The binder covered a largely hydrophobic stretch of loop on an acyl-CoA thioesterase from Campylobacter, together with a neighbouring strand and a small part of a helix. It was a nanobody, numbered here sequentially along its chain rather than by an antibody scheme. All structures and effects on binding are informed guesses from computation, and none was measured.

Target sequence: MNEYDESLQDIGLIDSAEIFQGLLNIPATINSTLCGGIVDMKPNYAKTTLMTSNEMVFDDEKLVHGGFIFGAAEWAAHVAINTLHSVTIGAKVNLYAPAKVGDMVEFEAHAYYEESKKREVKVIGTIKEIKIFEGTYQIVVLEEHIFRLQQRKMTSDESQQ

Starting nanobody: QVQLVESGGGLVQAGGSLRLSCAASGSISSILVMGWYRQAPGKERELVAAIMISSGLTYYADSVKGRFTISRDNAKNTVYLQMNSLKPEDTAVYYCAALKGGSRLAYWGQGTQVTVSS

Structure prediction before any mutation:
Amino acid sequence: MNEYDESLQDIGLIDSAEIFQGLLNIPATINSTLCGGIVDMKPNYAKTTLMTSNEMVFDDEKLVHGGFIFGAAEWAAHVAINTLHSVTIGAKVNLYAPAKVGDMVEFEAHAYYEESKKREVKVIGTIKEIKIFEGTYQIVVLEEHIFRLQQRKMTSDESQQ
Amino acid sequence: QVQLVESGGGLVQAGGSLRLSCAASGSISSILVMGWYRQAPGKERELVAAIMISSGLTYYADSVKGRFTISRDNAKNTVYLQMNSLKPEDTAVYYCAALKGGSRLAYWGQGTQVTVSS
């Protein structure tokens, strides 16, 4: 190892969920291999991409299981909101066309304000500019983590499953 | 596989200006965010300013708002920090950082010293 490798290893490596906090206010712990990587963000908008892989296969023909498309679109929706404590409470989705393992799905999410804490986010998924997915996610923005809110209301402890 | 090279640091009197540069090279096509951190002796490293590479959306720490401006030259894969109205408390090593859109780990430069004398 030479001296210049030190810049990647030793200057207080920030592998925390909070790098660039203030600009990126989303959890860093999401599995981007399963949920997609962020391409761009701005207020109420996100663009993400999912490279579909064999971990997502439904059958021998390499059909991608639709749950992974739903999950990646949901991630794009939360990225568009860009808050620390957002929770999905509902969704309506349509899957217009299948994805095959190896396809790259691009998601564009647009967030709309209807009330101060409740957000509606519309997400379009495409493969090579052809729409394959459309979803509308209902997401609430909380002032603190939902598990902390649950503790304040004296609810039962959740099982770790 | 991303290399970040800072330049532009130095000694300046309070009230003065400096412009820092950070040139990115290597596997740079997936960089989502670039920005600047600083670390003063005995203090924790703090975020100063950041910019989304594609949209140009910016962030500034409260302590530098109105005095510092971050910008990007897409053709040169370089971000700049224009530092005006410098104060002694801005004295620190300034580090460039970059984050790829699917990564939890940032790439860091080696840092450049900024010293503001009263």
């Amino acid at each position: 190892m030479n001296e210049y490798d030190e810049s990647l290893q030793d200057i207080g490596l920030i592998d925390s969920a909070e790098i660039f906090q203030g600009l990126l206010n989303i959890p860093a712990t999401i599995n981007s291999t399963l949920c997609g990587g962020i391409v761009d963000m701005k207020p109420n908008y996100a663009k993400t991409t999912l490279m579909t892989s064999n971990e997502m296969v439904f059958d021998d023909e390499k059909l991608v299981h639709g749950g992974f498309i739903f999950g990646a679109a949901e991630w794009a929706a939360h990225v568009a909101i860009n808050t620390l404590h957002s929770v999905t409470i509902g969704a309506k989705v349509n899957l217009y066309a299948p994805a095959k393992v190896g396809d790259m799905v691009e998601f564009e999410a647009h967030a709309y304000y209807e009330e101060s804490k409740k957000r509606e986010v519309k997400v379009i998924g495409t493969i090579k500019e052809i729409k394959i997915f459309e979803g509308t996610y209902q997401i609430v923005v909380l002032e603190e983590h939902i598990f902390r809110l649950q503790q304040r209301k004296m609810t039962s402890d959740e099982s770790q499953q | 596989q991303v290399q970040l090279v800072e330049s532009g640091g130095g000694l300046v009197q309070a009230g003065g200006s400096l412009r820092l540069s950070c040139a990115a090279s290597g596997s740079i096509s997936s960089i989502l965010v670039m920005g600047w951190y600083r670390q003063a002796p005995g203090k924790e490293r703090e975020l100063v300013a950041a910019i989304m590479i594609s949209s140009g959306l910016t962030y500034y720490a409260d302590s530098v708002k109105g005095r510092f401006t971050i910008s990007r030259d897409n053709a040169k894969n370089t971000v700049y920090l224009q530092m005006n109205s410098l104060k002694p408390e801005d004295t620190a090593v300034y580090y460039c950082a970059a984050l790829k859109g699917g990564s939890r780990l940032a790439y860091w430069g080696q840092g450049t010293q900024v010293t503001v004398s009263s």

At the outset, the binder's Val33, Tyr37, Leu47, Ala50, Ala97 and Leu99 surrounded target Phe20. Its CDR2 loop lay against target Leu23, Leu24, Asp40, Met41 and Pro43, while CDR3 reached the strand at target Ile38. Each mutant was made from the best design so far, the incumbent, and compared with it. All changes were in the binder.

## Mutant 1

Combining Leu32→Tyr, Met52→Arg and Arg104→Tyr was predicted to weaken binding greatly. Leu32 had packed against target Leu24 and Ile38, Met52 against target Leu23, Leu24 and Met41, and Arg104 had only grazed the surface. The mutant could not be placed reliably on the target. A charge at the hydrophobic site of Met52 was a plausible cause, but the three effects could not be separated.

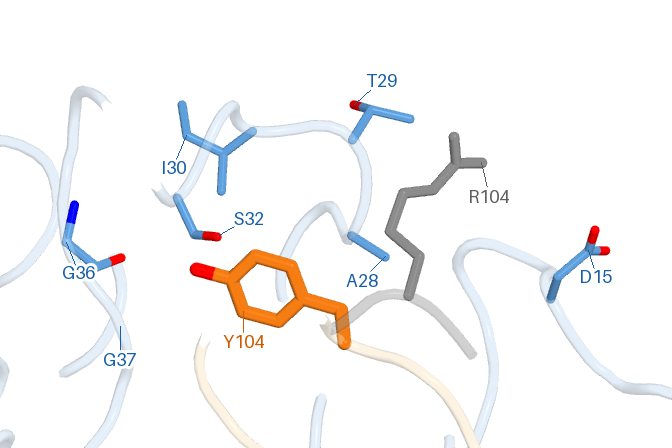
Arg104→Tyr near target Asp15, Ala28 and Thr29, with the mutant laid onto the earlier pose; the old side chain is gray, the new one orange and the target's residues blue. The close-ups each come from a single predicted structure, whose polar contacts are dashed; the text goes by what most predictions agree on, which may be fewer bonds.

## Mutant 2

Ala106→Pro was a large predicted loss for binding. Proline touched target Ile19 as alanine had, but the pose shifted. Binder Val33 left target Leu24, binder Leu57 left target Pro43, and the backbone of binder Ser55 lost its hydrogen bond to target Asp40. Proline restricts the backbone, which may have repositioned this version of CDR3.

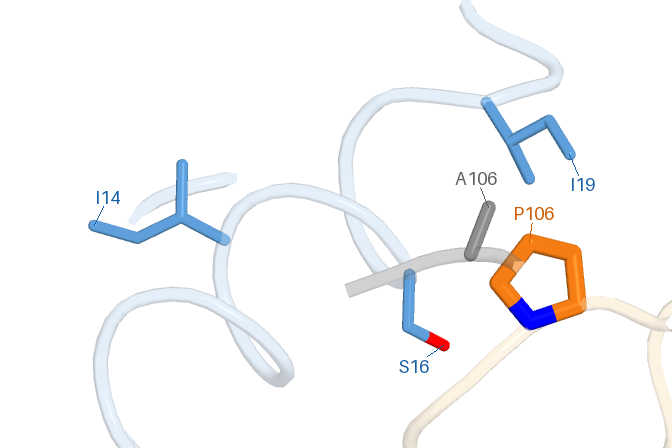
Ala106→Pro beside target Ile14, Ser16 and Ile19.

## Mutant 3

Here Ala50→Tyr, Ala98→Phe and Leu105→Val were examined together. Predicted binding was diminished. Tyr50 still packed on target Phe20, Phe98 scarcely reached it, and residue 105 exchanged target Leu13 and Asp15 for Leu8. The pose moved, and among other rearrangements binder Tyr37 lost its packing on target Phe20. Added bulk near that ring may have displaced the binder, although no change was isolated here.

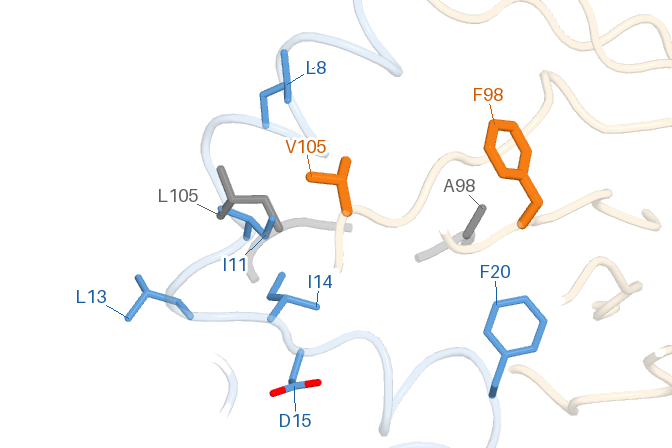
Leu105→Val and Ala98→Phe with target Leu8, Leu13, Asp15 and Phe20.

## Mutant 4

With Val33→Asn, Tyr59→Trp and Arg104→Ile, predicted affinity was severely compromised. No dependable binding position emerged. Val33 had touched target Phe20, Leu23 and Leu24, Tyr59 had rested on target Gly22 and Leu23, and Arg104 had been peripheral. Polar asparagine probably suited the greasy surroundings of position 33 poorly, though the other changes may have contributed.

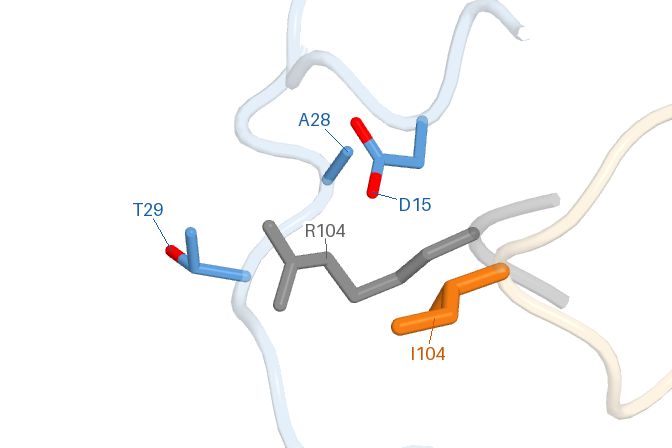
Arg104→Ile near target Asp15, Ala28 and Thr29, with the mutant laid onto the earlier pose.

## Mutant 5

The model suggested that Leu32→Lys, Ser55→Ala and Leu105→His left affinity far lower than before. The arrangement of the complex became uncertain. Ser55 had hydrogen-bonded to target Asp40 and the backbone of Met41, and alanine lacks its hydroxyl. Both leucines, which had packed on the target, also gave way to more polar residues. Any of these could have mattered.

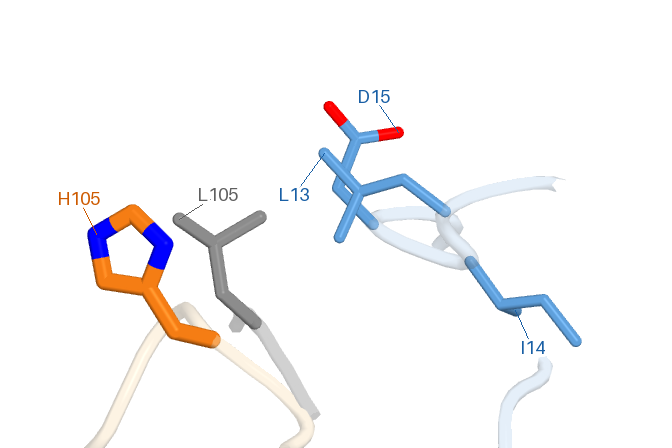
Leu105→His near target Leu13, Ile14 and Asp15, with the mutant laid onto the earlier pose.

## Mutant 6

The Leu105→Val mutant was expected to gain affinity, and it became the incumbent. Leucine had packed on target Leu13 and Asp15, whereas valine made no persistent contact, so the contacts did not explain the gain. The result did suggest that the loss in mutant 3 had involved Tyr50, Phe98 or both.

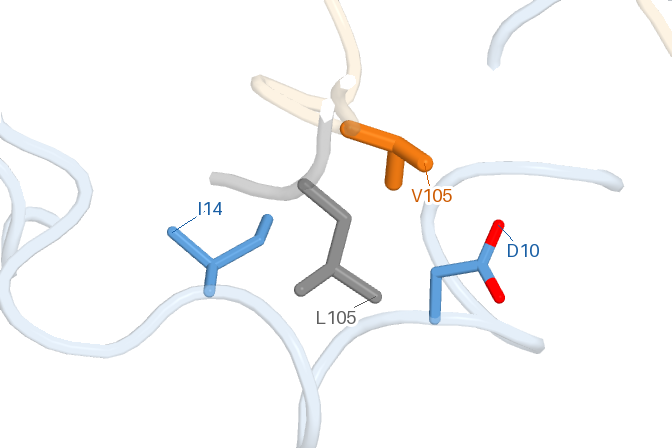
Leu105→Val near target Asp10 and Ile14, with the old binder laid onto the new pose.

## Mutant 7

Gly101→Val sharply weakened predicted binding. Glycine had formed a backbone-to-backbone hydrogen bond with target Ile38, which valine merely brushed. Binder Gly102 also lost its bond to target Ser32, and binder Leu32 and Met52 left target Leu24. Glycine permits close approaches and backbone angles that a branched residue does not, and the loop probably needed that freedom to meet the strand.

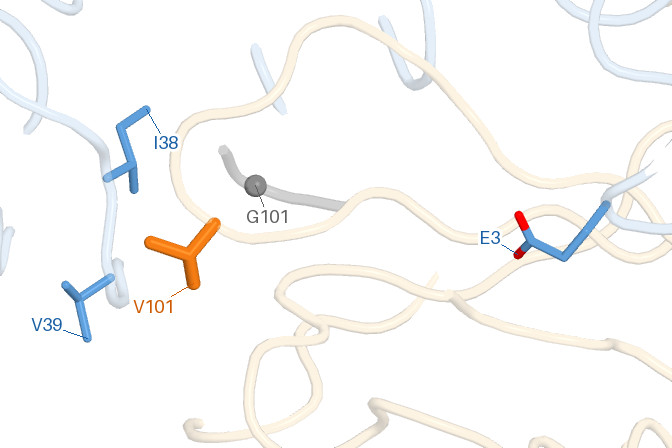
Gly101→Val with target Glu3, Ile38 and Val39.

## Mutant 8

Met52→Tyr was a heavy loss for computed binding. Tyrosine kept methionine's packing on target Leu23, Leu24 and Met41 and even added a hydrogen bond to the Leu23 backbone. However, binder Leu57 lost target Leu23, and binder Tyr59 lost target Gly22. The rigid ring may have crowded its neighbours where flexible methionine had fitted among them.

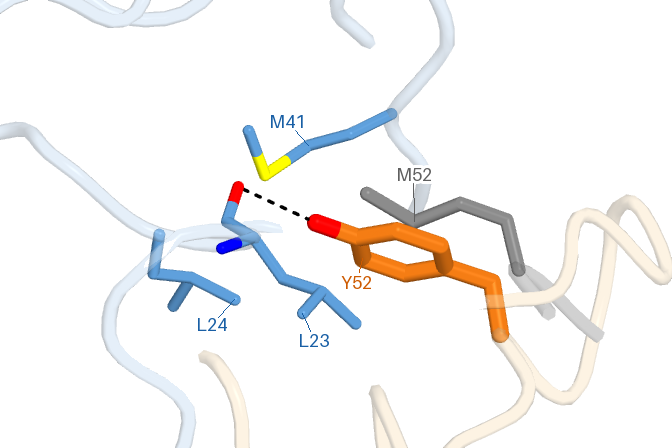
Met52→Tyr against target Leu23, Leu24 and Met41.

## Mutant 9

Next Leu57→Trp was examined. Modelled binding was enhanced, and the change was carried forward. Leucine had touched target Leu23 and Pro43; tryptophan kept both and extended over Met41 and Lys42. Its broad ring presumably covered enough additional surface to outweigh the loss of contact between target Leu24 and binder Leu32 and Met52.

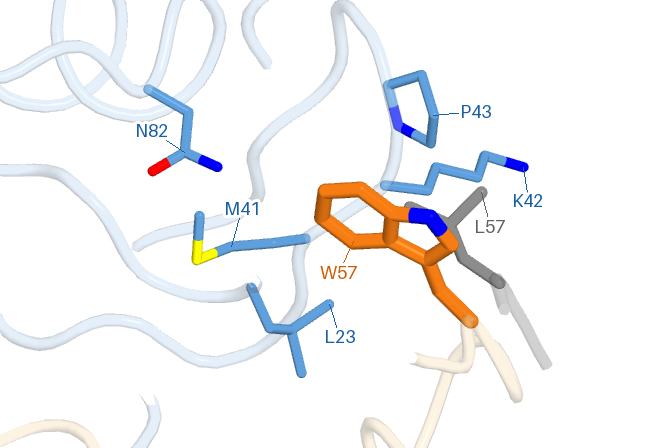
Leu57→Trp with target Leu23, Met41, Lys42, Pro43 and Asn82.

## Mutant 10

For Ala50→Pro, predicted affinity was badly compromised. Proline retained alanine's contact with target Phe20 and added Leu23, while binder Leu32 regained target Leu24. These contacts did not account for the loss. Proline lacks a backbone amide hydrogen and may have strained the binder strand leading into CDR2.

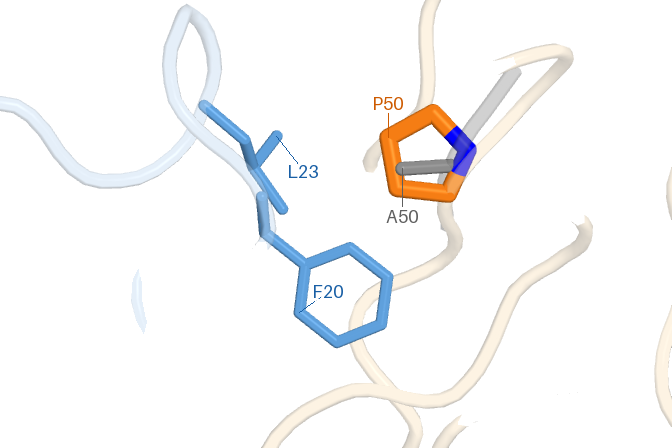
Ala50→Pro beside target Phe20 and Leu23.

## Mutant 11

According to the model, Ser55→His, Ala97→Met and Leu99→Phe left affinity much lower than before. No convincing complex was obtained. Ser55 had bonded to target Asp40 and Met41 and packed on Lys42, Ala97 had touched target Phe20, and Leu99 both Ile19 and Phe20. Every replacement was larger, so crowding was a reasonable suspicion, but its location was unknown.

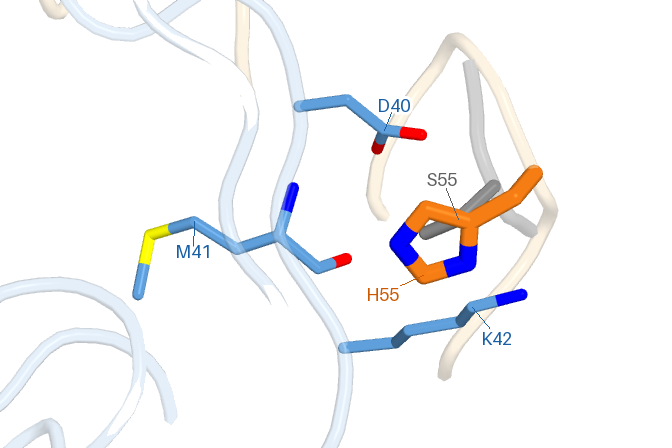
Ser55→His near target Asp40, Met41 and Lys42, with the mutant laid onto the earlier pose.

## Mutant 12

The mutant carrying Ser54→Ile, Gly102→Phe and Ala106→Pro was predicted to gain affinity, and it replaced the incumbent. Ile54 gave up serine's hydrogen bond to target Asp40 but packed on both Val39 and Asp40. Phe102 preserved the backbone bond to target Ser32 and added packing on Gly37. Pro106 settled on target Ile19, which alanine had by then only skimmed. Binder Arg104 also engaged target Ser16 and the Ile26 backbone, and binder Met52 recovered target Leu24.

No single change could be credited. Ala106→Pro had fared badly in mutant 2, so either its effect depended on the surrounding sequence or its companions outweighed its cost.

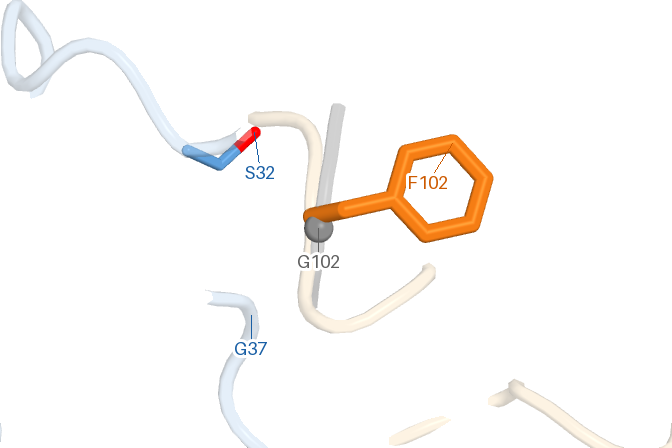
Gly102→Phe with target Ser32 and Gly37.

## Mutant 13

Leu32→Ala was predicted to weaken binding substantially. In the incumbent, leucine packed on target Ile38 and Asp40, whereas alanine touched only Val39. Despite some new contacts elsewhere, binder Tyr37 and Ala97 lost their packing on target Phe20, and binder Met52 left target Leu24. Leucine's bulk apparently helped to seat the wider interface.

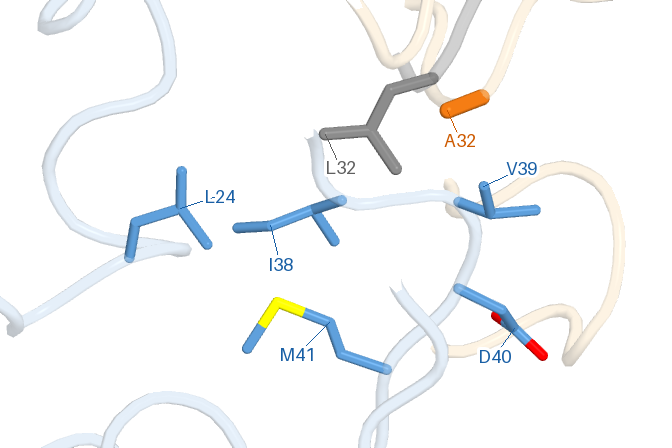
Leu32→Ala with target Leu24, Ile38, Val39, Asp40 and Met41.

## Mutant 14

Phe102→His was roughly binding-neutral in the prediction, and the incumbent stayed. Histidine kept the backbone bond to target Ser32 and the packing on Gly37, while binder Arg104 gained target Leu24. A backbone bond needs no particular side chain, and either flat ring could apparently rest against the glycine.

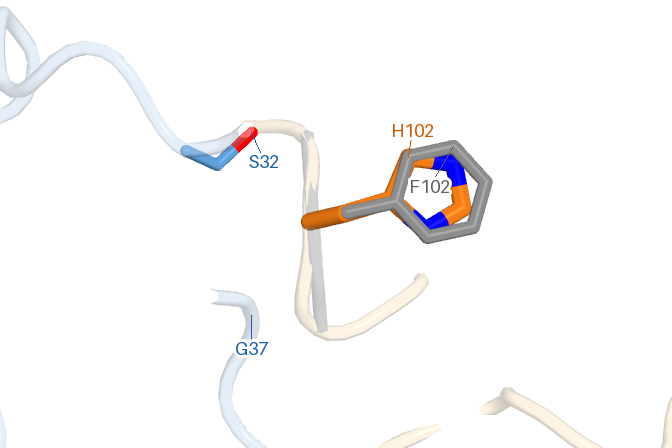
Phe102→His with target Ser32 and Gly37.

## Mutant 15

When Gly35→Arg was examined, computed binding was greatly diminished. Glycine had lain just at the edge of contact with target Phe20. Arginine hydrogen-bonded to the backbone of target Ile19, but the pose shifted: binder Val33 lost target Phe20, and binder Leu32 lost target Ile38 and Asp40. A long, charged side chain probably intruded on the space that accommodated the phenyl ring.

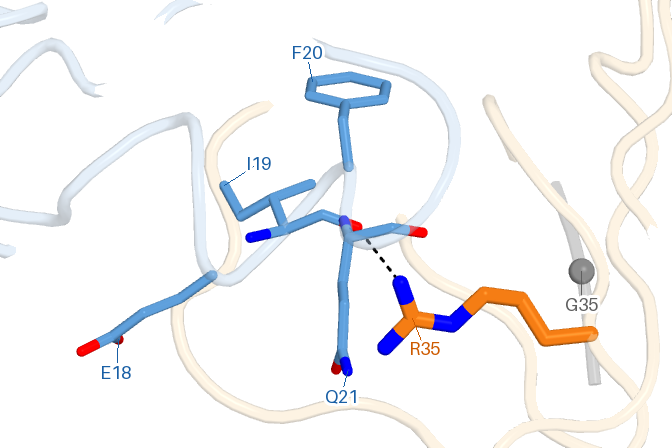
Gly35→Arg with target Glu18, Ile19, Phe20 and Gln21.

## Mutant 16

With Ala98→Leu, Leu99→Ile and Phe102→His, predicted affinity was essentially unaltered, and the changes were not kept. Leu98, like alanine, hardly reached target Phe20. Ile99 retained target Ile19 and Phe20 and added Leu24, while His102 kept its bond to target Ser32 but lost Gly37. Binder Leu32 and Arg104 gained target Leu24, and binder Ala97 lost target Phe20. These small gains and losses may have cancelled.

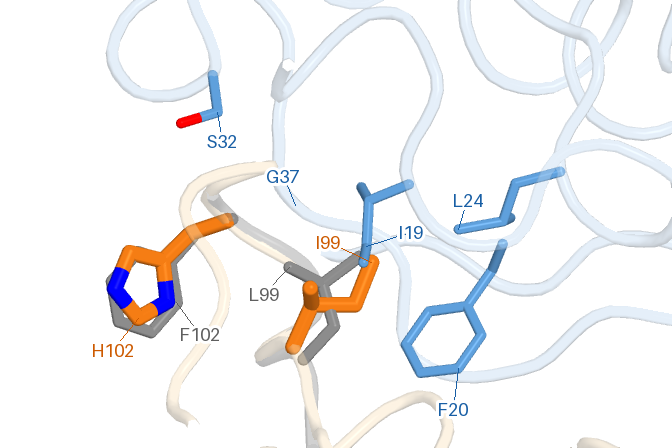
Leu99→Ile and Phe102→His with target Ile19, Phe20, Leu24, Ser32 and Gly37.

## The resulting design

Mutant 12 was the best overall, carrying Ser54→Ile, Leu57→Trp, Gly102→Phe, Leu105→Val and Ala106→Pro. Its predicted binding was far better than that of the starting nanobody, and its interface was modelled with confidence.

Final nanobody: QVQLVESGGGLVQAGGSLRLSCAASGSISSILVMGWYRQAPGKERELVAAIMIISGWTYYADSVKGRFTISRDNAKNTVYLQMNSLKPEDTAVYYCAALKGFSRVPYWGQGTQVTVSS

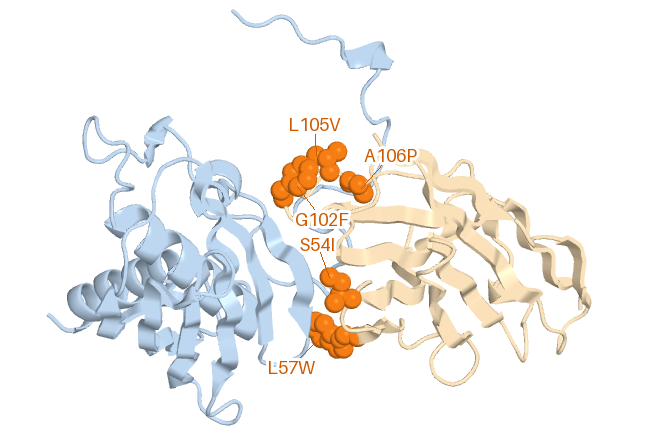
The whole final complex, with the target pale blue, the binder pale orange and the side chains that differ from the start as orange spheres.

## What the target wanted

The predictions favoured a close, mostly nonpolar enclosure for target Ile19 and Phe20. Binder Val33, Tyr37, Leu47, Ala50, Ala97 and Leu99 supplied it, with Tyr37 also bonding to the Phe20 backbone and Gly35 apparently leaving room. Along target Leu23 and the stretch from Ile38 to Pro43, they favoured leucine at binder position 32, flexible methionine at 52 and broad tryptophan at 57.

The modelled polar anchors were binder Ser55 against target Asp40 and Met41, the Gly101 backbone against target Ile38, and the backbone of residue 102 against target Ser32. Position 102 accepted either phenylalanine or histidine, and valine was preferred to leucine at 105. Ile54, Phe102 and Pro106 were favoured only as a group.

The predictions argued against arginine at binder position 35, proline at 50, tyrosine at 52, valine at 101 and alanine at 32. A new hydrogen bond did not rescue a change that disturbed the surrounding packing.